The target is holo-[acyl-carrier-protein] synthase from the Terrabacteria group, possibly just one domain of it: MIVGVGIDVVDIGRFAETLERTPALAERVFTPDERKRSIPSQAARFAAKEALAKALGAPVGLQWHDAEVVRDDAGRPWFSVRGTVERRCAVLGVVKVHLSLSHDAGVASAMVVLEGDGTGIDPMGHRPGAATGLRETRPPDDERSVEGTTR

The starting design is a 92-residue minibinder: MSLTAEQVIRILELILELIIEYLKENLDEDQRERAIERAEREIDRIIDALEAEGSDDDDYLEAVLVEIYIISFKFGLDFDEVDEVIERIREQ

The site combines a hydrophobic patch on the target's helices (Phe15, Leu25, Phe46 and Trp64), bordered by Arg14, Arg21 and Arg28, with a loop running from Gly57 to Gln63. The binder lays its third helix across this surface, supported by its second and fourth. All structures and binding outcomes here come from computation, not measurement. Each mutant is built on the current lead and compared with it, beginning with the starting design.

## Mutant 1

The replacements are Ala63Thr, Glu67Arg and Phe73Leu, all in helix 3. Ala63 rests against the target's Gly61 and Gln63, Glu67 has no stable partner, and Phe73 nestles among the target's Arg14, Phe15, Thr18 and Phe46.

Carrying these, the binder is probably far weaker than the current lead. No reliable pose emerges. Losing the well-surrounded ring is a plausible cause, though any of the three could contribute.

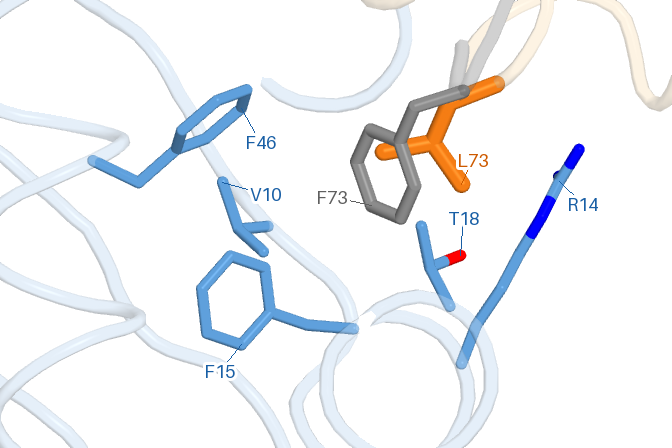
Phe73Leu, with the old side chain gray, the new one orange and the target's Val10, Arg14, Phe15, Thr18 and Phe46 blue. Here and below, any dashes link polar atoms that lie close in one sampled model; the discussion ignores those that don't recur across predictions.

## Mutant 2

Val66Thr changes a helix 3 residue lying against the target's Arg28 and Trp64, while Asp80Arg changes a helix 4 residue without lasting contacts.

For this pair, the model expects binding to rise, and both are kept. Thr66 preserves the packing and adds a hydrogen bond to the target's Arg28, while Arg80 finds no partner. Threonine offers a hydroxyl on a valine-like shape, which may explain the gain.

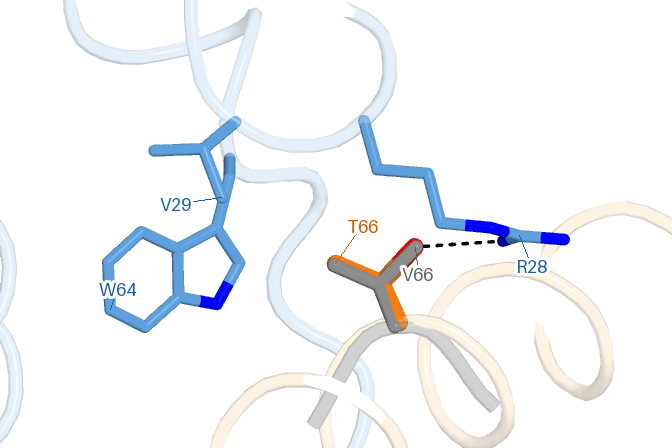
Val66Thr beside the target's Arg28, Val29 and Trp64.

## Mutant 3

Ile70Met and Phe73Gln both alter helix 3. Ile70 touches the target's Phe46 and Trp64, and Phe73 covers the adjoining patch around Phe15.

With these replacements, the binder is expected to bind much less tightly. It can no longer be placed with confidence. Two flexible side chains, one of them polar, are likely a poor match for this aromatic surface.

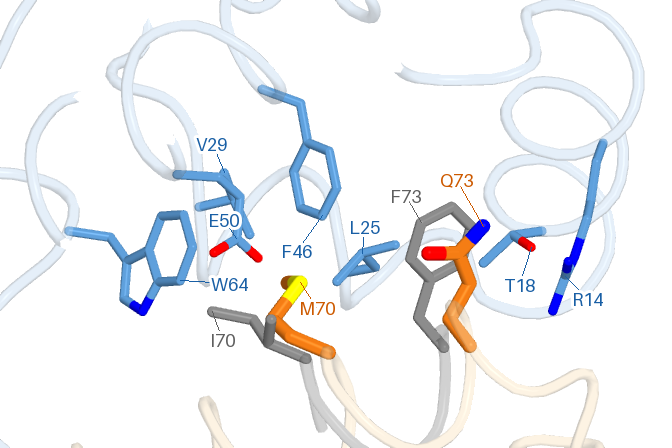
Ile70Met and Phe73Gln with the target's Arg14, Thr18, Phe46 and Trp64.

## Mutant 4

This mutant combines Arg45Gln, Tyr60Phe and Lys74Ala. Arg45, in helix 2, hydrogen-bonds to the target's Ala58 backbone. In helix 3, Tyr60 leans on the target's Val60 and Gly61, and Lys74 grazes its Arg14 and Glu50.

The combination probably impairs binding severely. The binder adopts a different pose, in which none of the three new residues holds a contact. A loosened grip on the target's loop may be involved, but the effects cannot be separated.

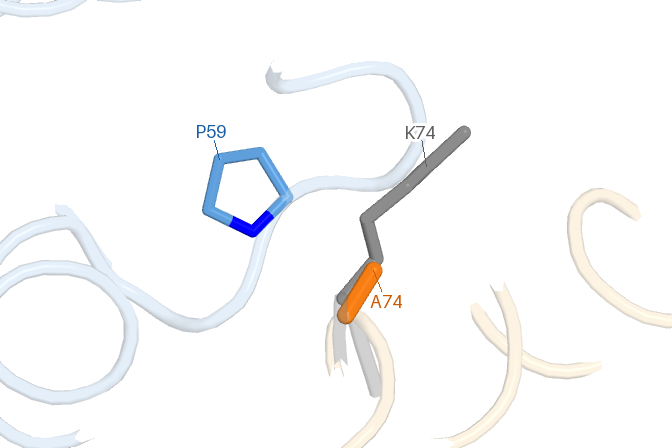
Lys74Ala near the target's Pro59, with the old binder overlaid on the new pose.

## Mutant 5

Glu42Lys changes a helix 2 residue with no regular partner, and Ile70Val trims the side chain facing the target's Phe46 and Trp64.

Carrying both, the binder is probably stronger, and it becomes the current lead. Val70 keeps the same partners, and Lys42 gains none. Meanwhile, the binder's Lys74 acquires a salt bridge to the target's Asp8 and a hydrogen bond to its Val9 backbone. Perhaps the smaller valine lets helix 3 settle within reach of that strand.

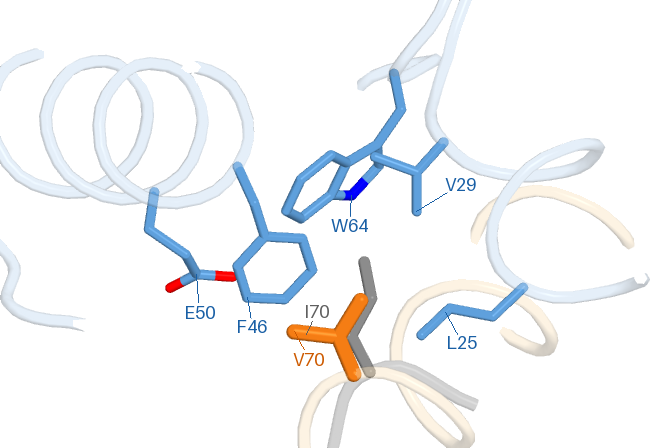
Ile70Val among the target's Leu25, Val29, Phe46, Glu50 and Trp64.

## Mutant 6

Next come Asp44Asn in helix 2, Ser72Gly in helix 3 and Phe79Leu in helix 4. Of the old residues, only Phe79 consistently touches the target, at Thr18, Thr22 and Leu25.

For this trio, the model expects binding to rise sharply, and all three carry forward. Leu79 retains the ring's partners, while Asn44 and Gly72 stay unengaged. The binder's Tyr69 now reaches the target's Thr22 and Ala24, and Val70 reaches the target's Glu50. Less bulk at position 79 may let the surfaces close up, though the glycine could also help.

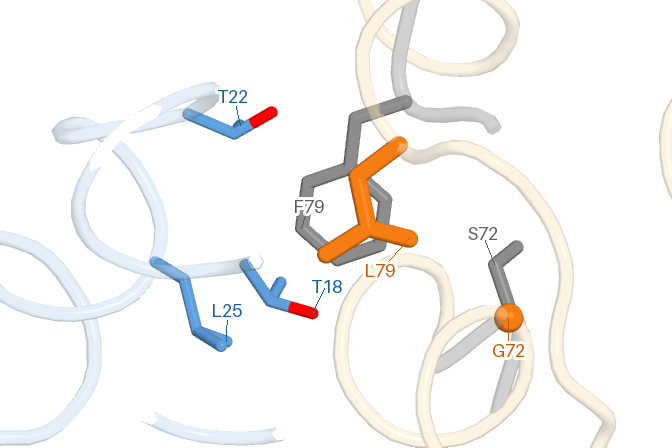
Phe79Leu and Ser72Gly with the target's Thr18, Thr22 and Leu25.

## Mutant 7

The replacements are Tyr60Lys, Leu79Met and Arg80Gln. Tyr60 covers the target's Val60 and Gly61, Leu79 meets its Thr18, Thr22 and Leu25, and Arg80 now sits against its like-charged Arg21.

With these three, the binder is expected to bind less tightly. Gln80 hydrogen-bonds to the target's Arg21, but Lys60 only skims the loop. Met79 misses the target's Leu25, and Tyr69 leaves the target's Thr22. The lost packing seems to outweigh any relief from charge repulsion.

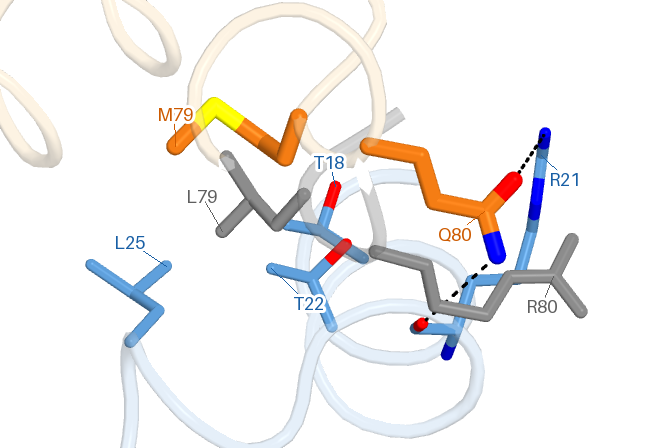
Leu79Met and Arg80Gln near the target's Thr18, Arg21, Thr22 and Leu25.

## Mutant 8

Asp59Gln and Ala63Glu, early in helix 3, accompany Leu79Phe. Asp59 makes a backbone hydrogen bond to the target's Gln63, Ala63 touches its Gly61, and Leu79 fits against its Thr18, Thr22 and Leu25.

Together they probably impair binding greatly. Gln59 and Glu63 both engage the target's Gln63, Glu63 bonds to its Trp64 backbone, and Phe79 keeps leucine's partners. Yet the packing that the binder's Tyr69 and Val70 gained in mutant 6 disappears, suggesting that the larger side chains prop the interface open.

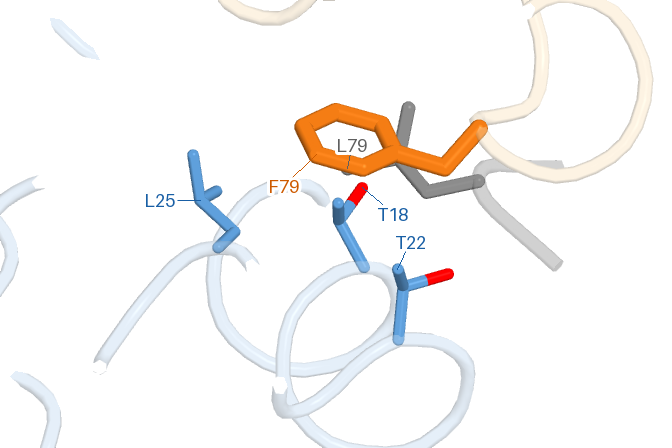
Leu79Phe against the target's Thr18, Thr22 and Leu25.

## Mutant 9

Tyr60Phe removes a hydroxyl from the ring on the target's Val60 and Gly61. Leu79Tyr puts a ring where leucine meets the target's Thr18, Thr22 and Leu25.

Carrying this pair, the binder is probably much weaker than the current lead. Phe60 keeps its contacts, but Tyr79 shifts to the target's Arg21 and Thr22, bonding to the Arg21 backbone. The binder's Tyr69 loses the target's Thr22 and Ala24, and Glu62 loses a backbone hydrogen bond to the target's Arg28. Bulk at position 79 is again the likelier culprit.

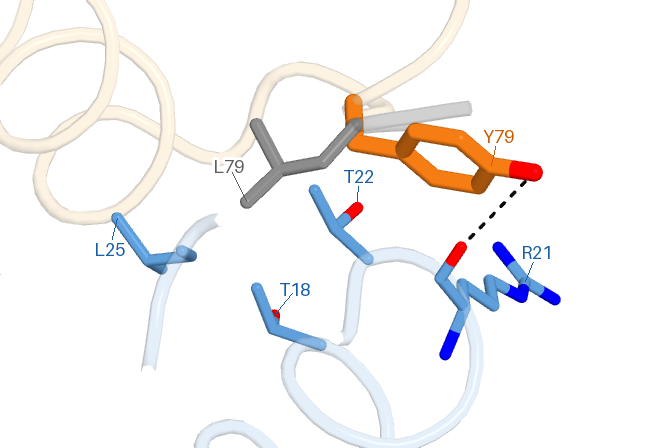
Leu79Tyr with the target's Thr18, Arg21, Thr22 and Leu25.

## Mutant 10

Phe73Ser replaces a ring that touches the target's Val10, Arg14, Phe15, Thr18 and Phe46. Asp83Ser changes a helix 4 residue that just brushes the target's Thr22 and Ala24.

For these two, the model expects binding to fall steeply. Ser73 retains only a backbone hydrogen bond to the target's Arg14, and Ser83 holds nothing. The binder's Tyr69, Val70 and Leu79 also lose some packing. Serine presumably leaves the ring's hydrophobic pocket unfilled.

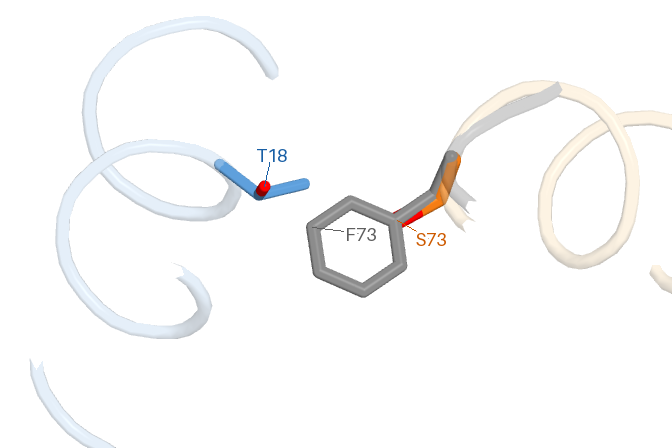
Phe73Ser near the target's Thr18, with the old binder overlaid on the new pose.

## Mutant 11

Here Arg45Gln joins Glu67Asp and Tyr69Phe. Arg45 bonds to the target's Gly57 backbone, Glu67 bonds to its Trp64 close to the like-charged Glu50, and Tyr69 lies across its Thr22, Ala24 and Arg28.

With these replacements, the binder is expected to bind about as tightly, so the current lead stays. Gln45 bonds to the target's Ala58 backbone, Asp67 keeps the bond to its Trp64, and Phe69 touches only its Arg28. Reduced repulsion from the shorter acid may offset the lost packing.

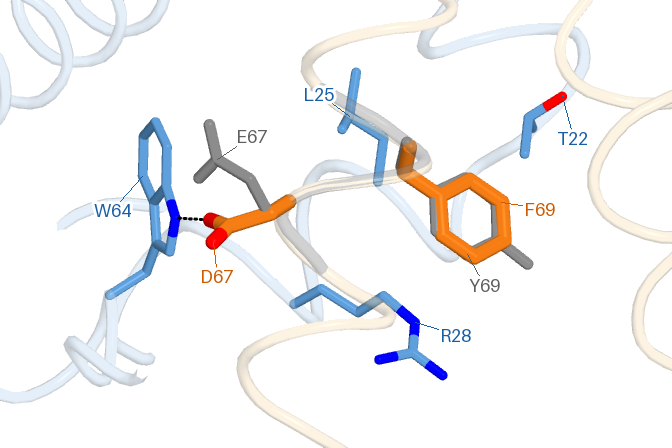
Tyr69Phe and Glu67Asp by the target's Thr22, Leu25, Arg28 and Trp64, with the old binder overlaid on the new pose.

## Mutant 12

Ala49Val, Ala63Glu and Val64Met all enlarge residues facing the target's loop. Ala49, in helix 2, touches the loop's Val60, which Val64 only grazes, and Ala63 touches the loop's Gly61.

This set probably impairs binding. Val49 and Met64 both meet the target's Val60, and Glu63 engages its Gln63 and Trp64 backbone. However, the binder's Arg45, Asp59 and Tyr60 each give up loop contact. The added bulk appears to displace existing interactions.

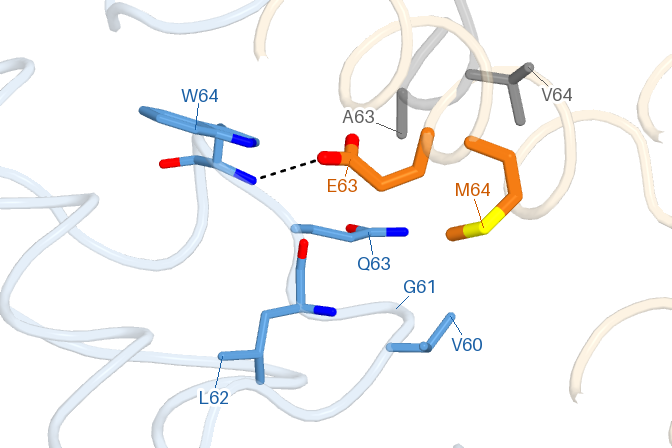
Ala63Glu and Val64Met alongside the target's Val60 through Trp64.

## Mutant 13

Arg45Lys changes the residue bonded to the target's Gly57 backbone, and Arg80Glu reverses the charge beside the target's Arg21.

Carrying both, the binder is probably no different in strength, and neither is kept. Lys45 bonds to the backbone of the target's Gly57 and Ala58, and Glu80 forms a salt bridge with its Arg21. Such a bridge may be worth little at the rim, where water competes for both charges.

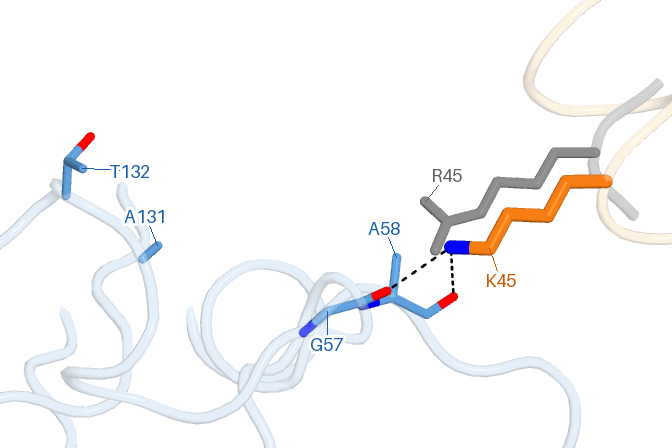
Arg45Lys with the target's Gly57, Ala58, Ala131 and Thr132.

## Mutant 14

Leu3Phe, in the opening loop, and Lys24Arg, in helix 1, alter binder residues without lasting target contacts. Asp83Glu lengthens one that skims the target's Thr22 and Ala24.

For these three, the model expects binding to rise, making this the current lead. Glu83 now rests on the target's Thr22, and Tyr69 adds the target's Leu25. Phe3 and Arg24 remain unengaged, so glutamate's longer reach is the simplest explanation, though it is not tested alone.

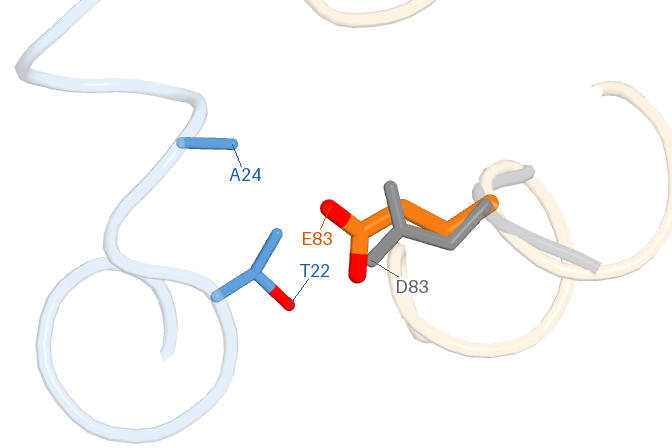
Asp83Glu near the target's Thr22 and Ala24, with the old binder overlaid on the new pose.

## Mutant 15

Asp59Leu is paired with Phe73Tyr. Asp59 bonds through its backbone to the target's Gln63, and Phe73 fills the pocket lined by the target's Val10, Arg14, Phe15, Thr18 and Phe46.

With this pair, the binder is expected to bind about as tightly, and the current lead stands. Leu59 keeps the backbone bond, which needs no particular side chain. Tyr73 keeps every partner except the target's Val10, suggesting that the pocket accepts either ring.

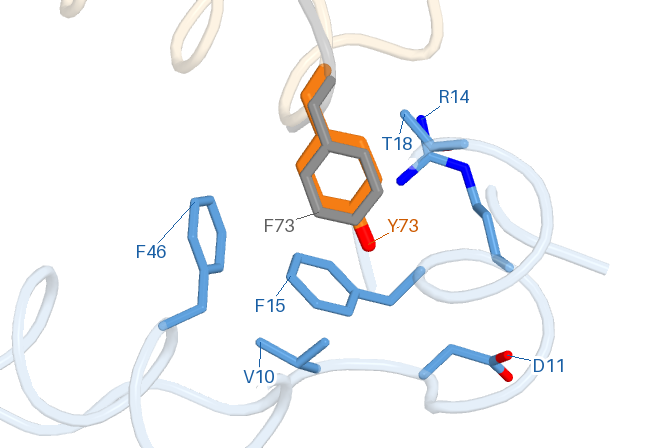
Phe73Tyr among the target's Val10, Asp11, Arg14, Phe15, Thr18 and Phe46.

## Mutant 16

Tyr22Ala sits in the binder's first helix and Leu27Ile in the following loop. Neither old residue has a consistent partner on the target.

The pair probably makes no real difference to binding and is not kept. The new residues are equally unengaged, as expected of positions outside the interface.

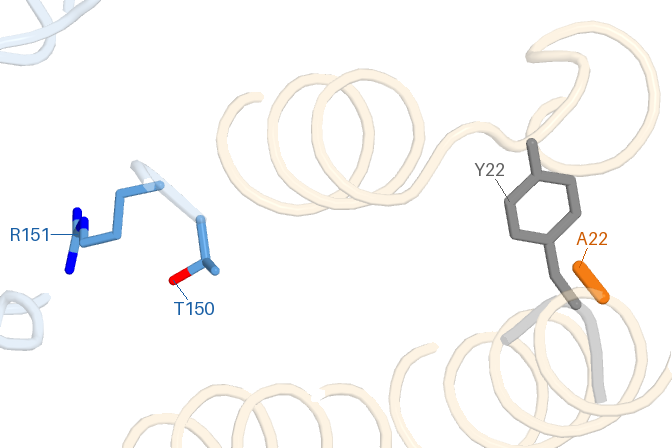
Tyr22Ala with the target's Thr150 and Arg151.

## What the predictions favor

The best design is mutant 14, predicted to bind far better than the start and modelled with a confident interface. It carries Leu3Phe, Lys24Arg, Glu42Lys, Asp44Asn, Val66Thr, Ile70Val, Ser72Gly, Phe79Leu, Asp80Arg and Asp83Glu.

Its sequence is: MSFTAEQVIRILELILELIIEYLRENLDEDQRERAIERAERKINRIIDALEAEGSDDDDYLEAVLTEIYVIGFKFGLDLREVEEVIERIREQ

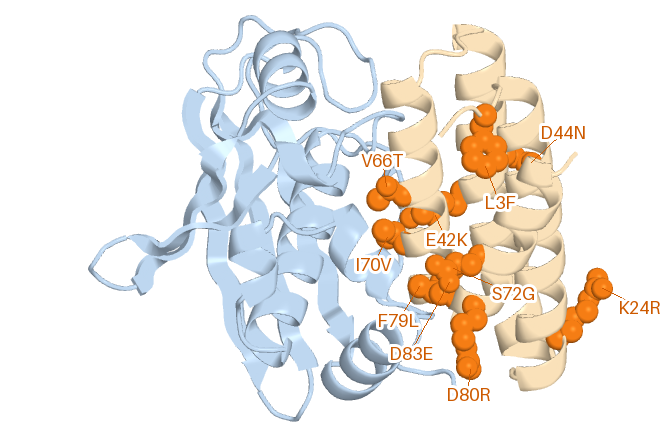
The final complex, with the target pale blue, the binder pale orange and side chains that differ from the start as orange spheres.

Because every mutant combines replacements, preferences at single positions are inferences. The predictions favor a closely seated helix 3, with phenylalanine or tyrosine at binder position 73 against the target's Phe15 and Phe46, and a compact valine at 70 against its Phe46 and Trp64. Threonine at 66 offers both packing and a hydrogen bond to the target's Arg28. A ring at 69 covers that same arginine, and lysine at 74 reaches the target's Asp8.

On the binder's flanks, the predictions favor leucine at 79 and perhaps glutamate at 83. Facing the target's loop, they favor a hydrogen-bond donor at 45, tyrosine at 60 and small residues at 49 and 63. They disfavor losing the ring at 73, placing a ring or methionine at 79, and crowding the loop. Matching charges at the rim appears to matter less than keeping the central packing snug.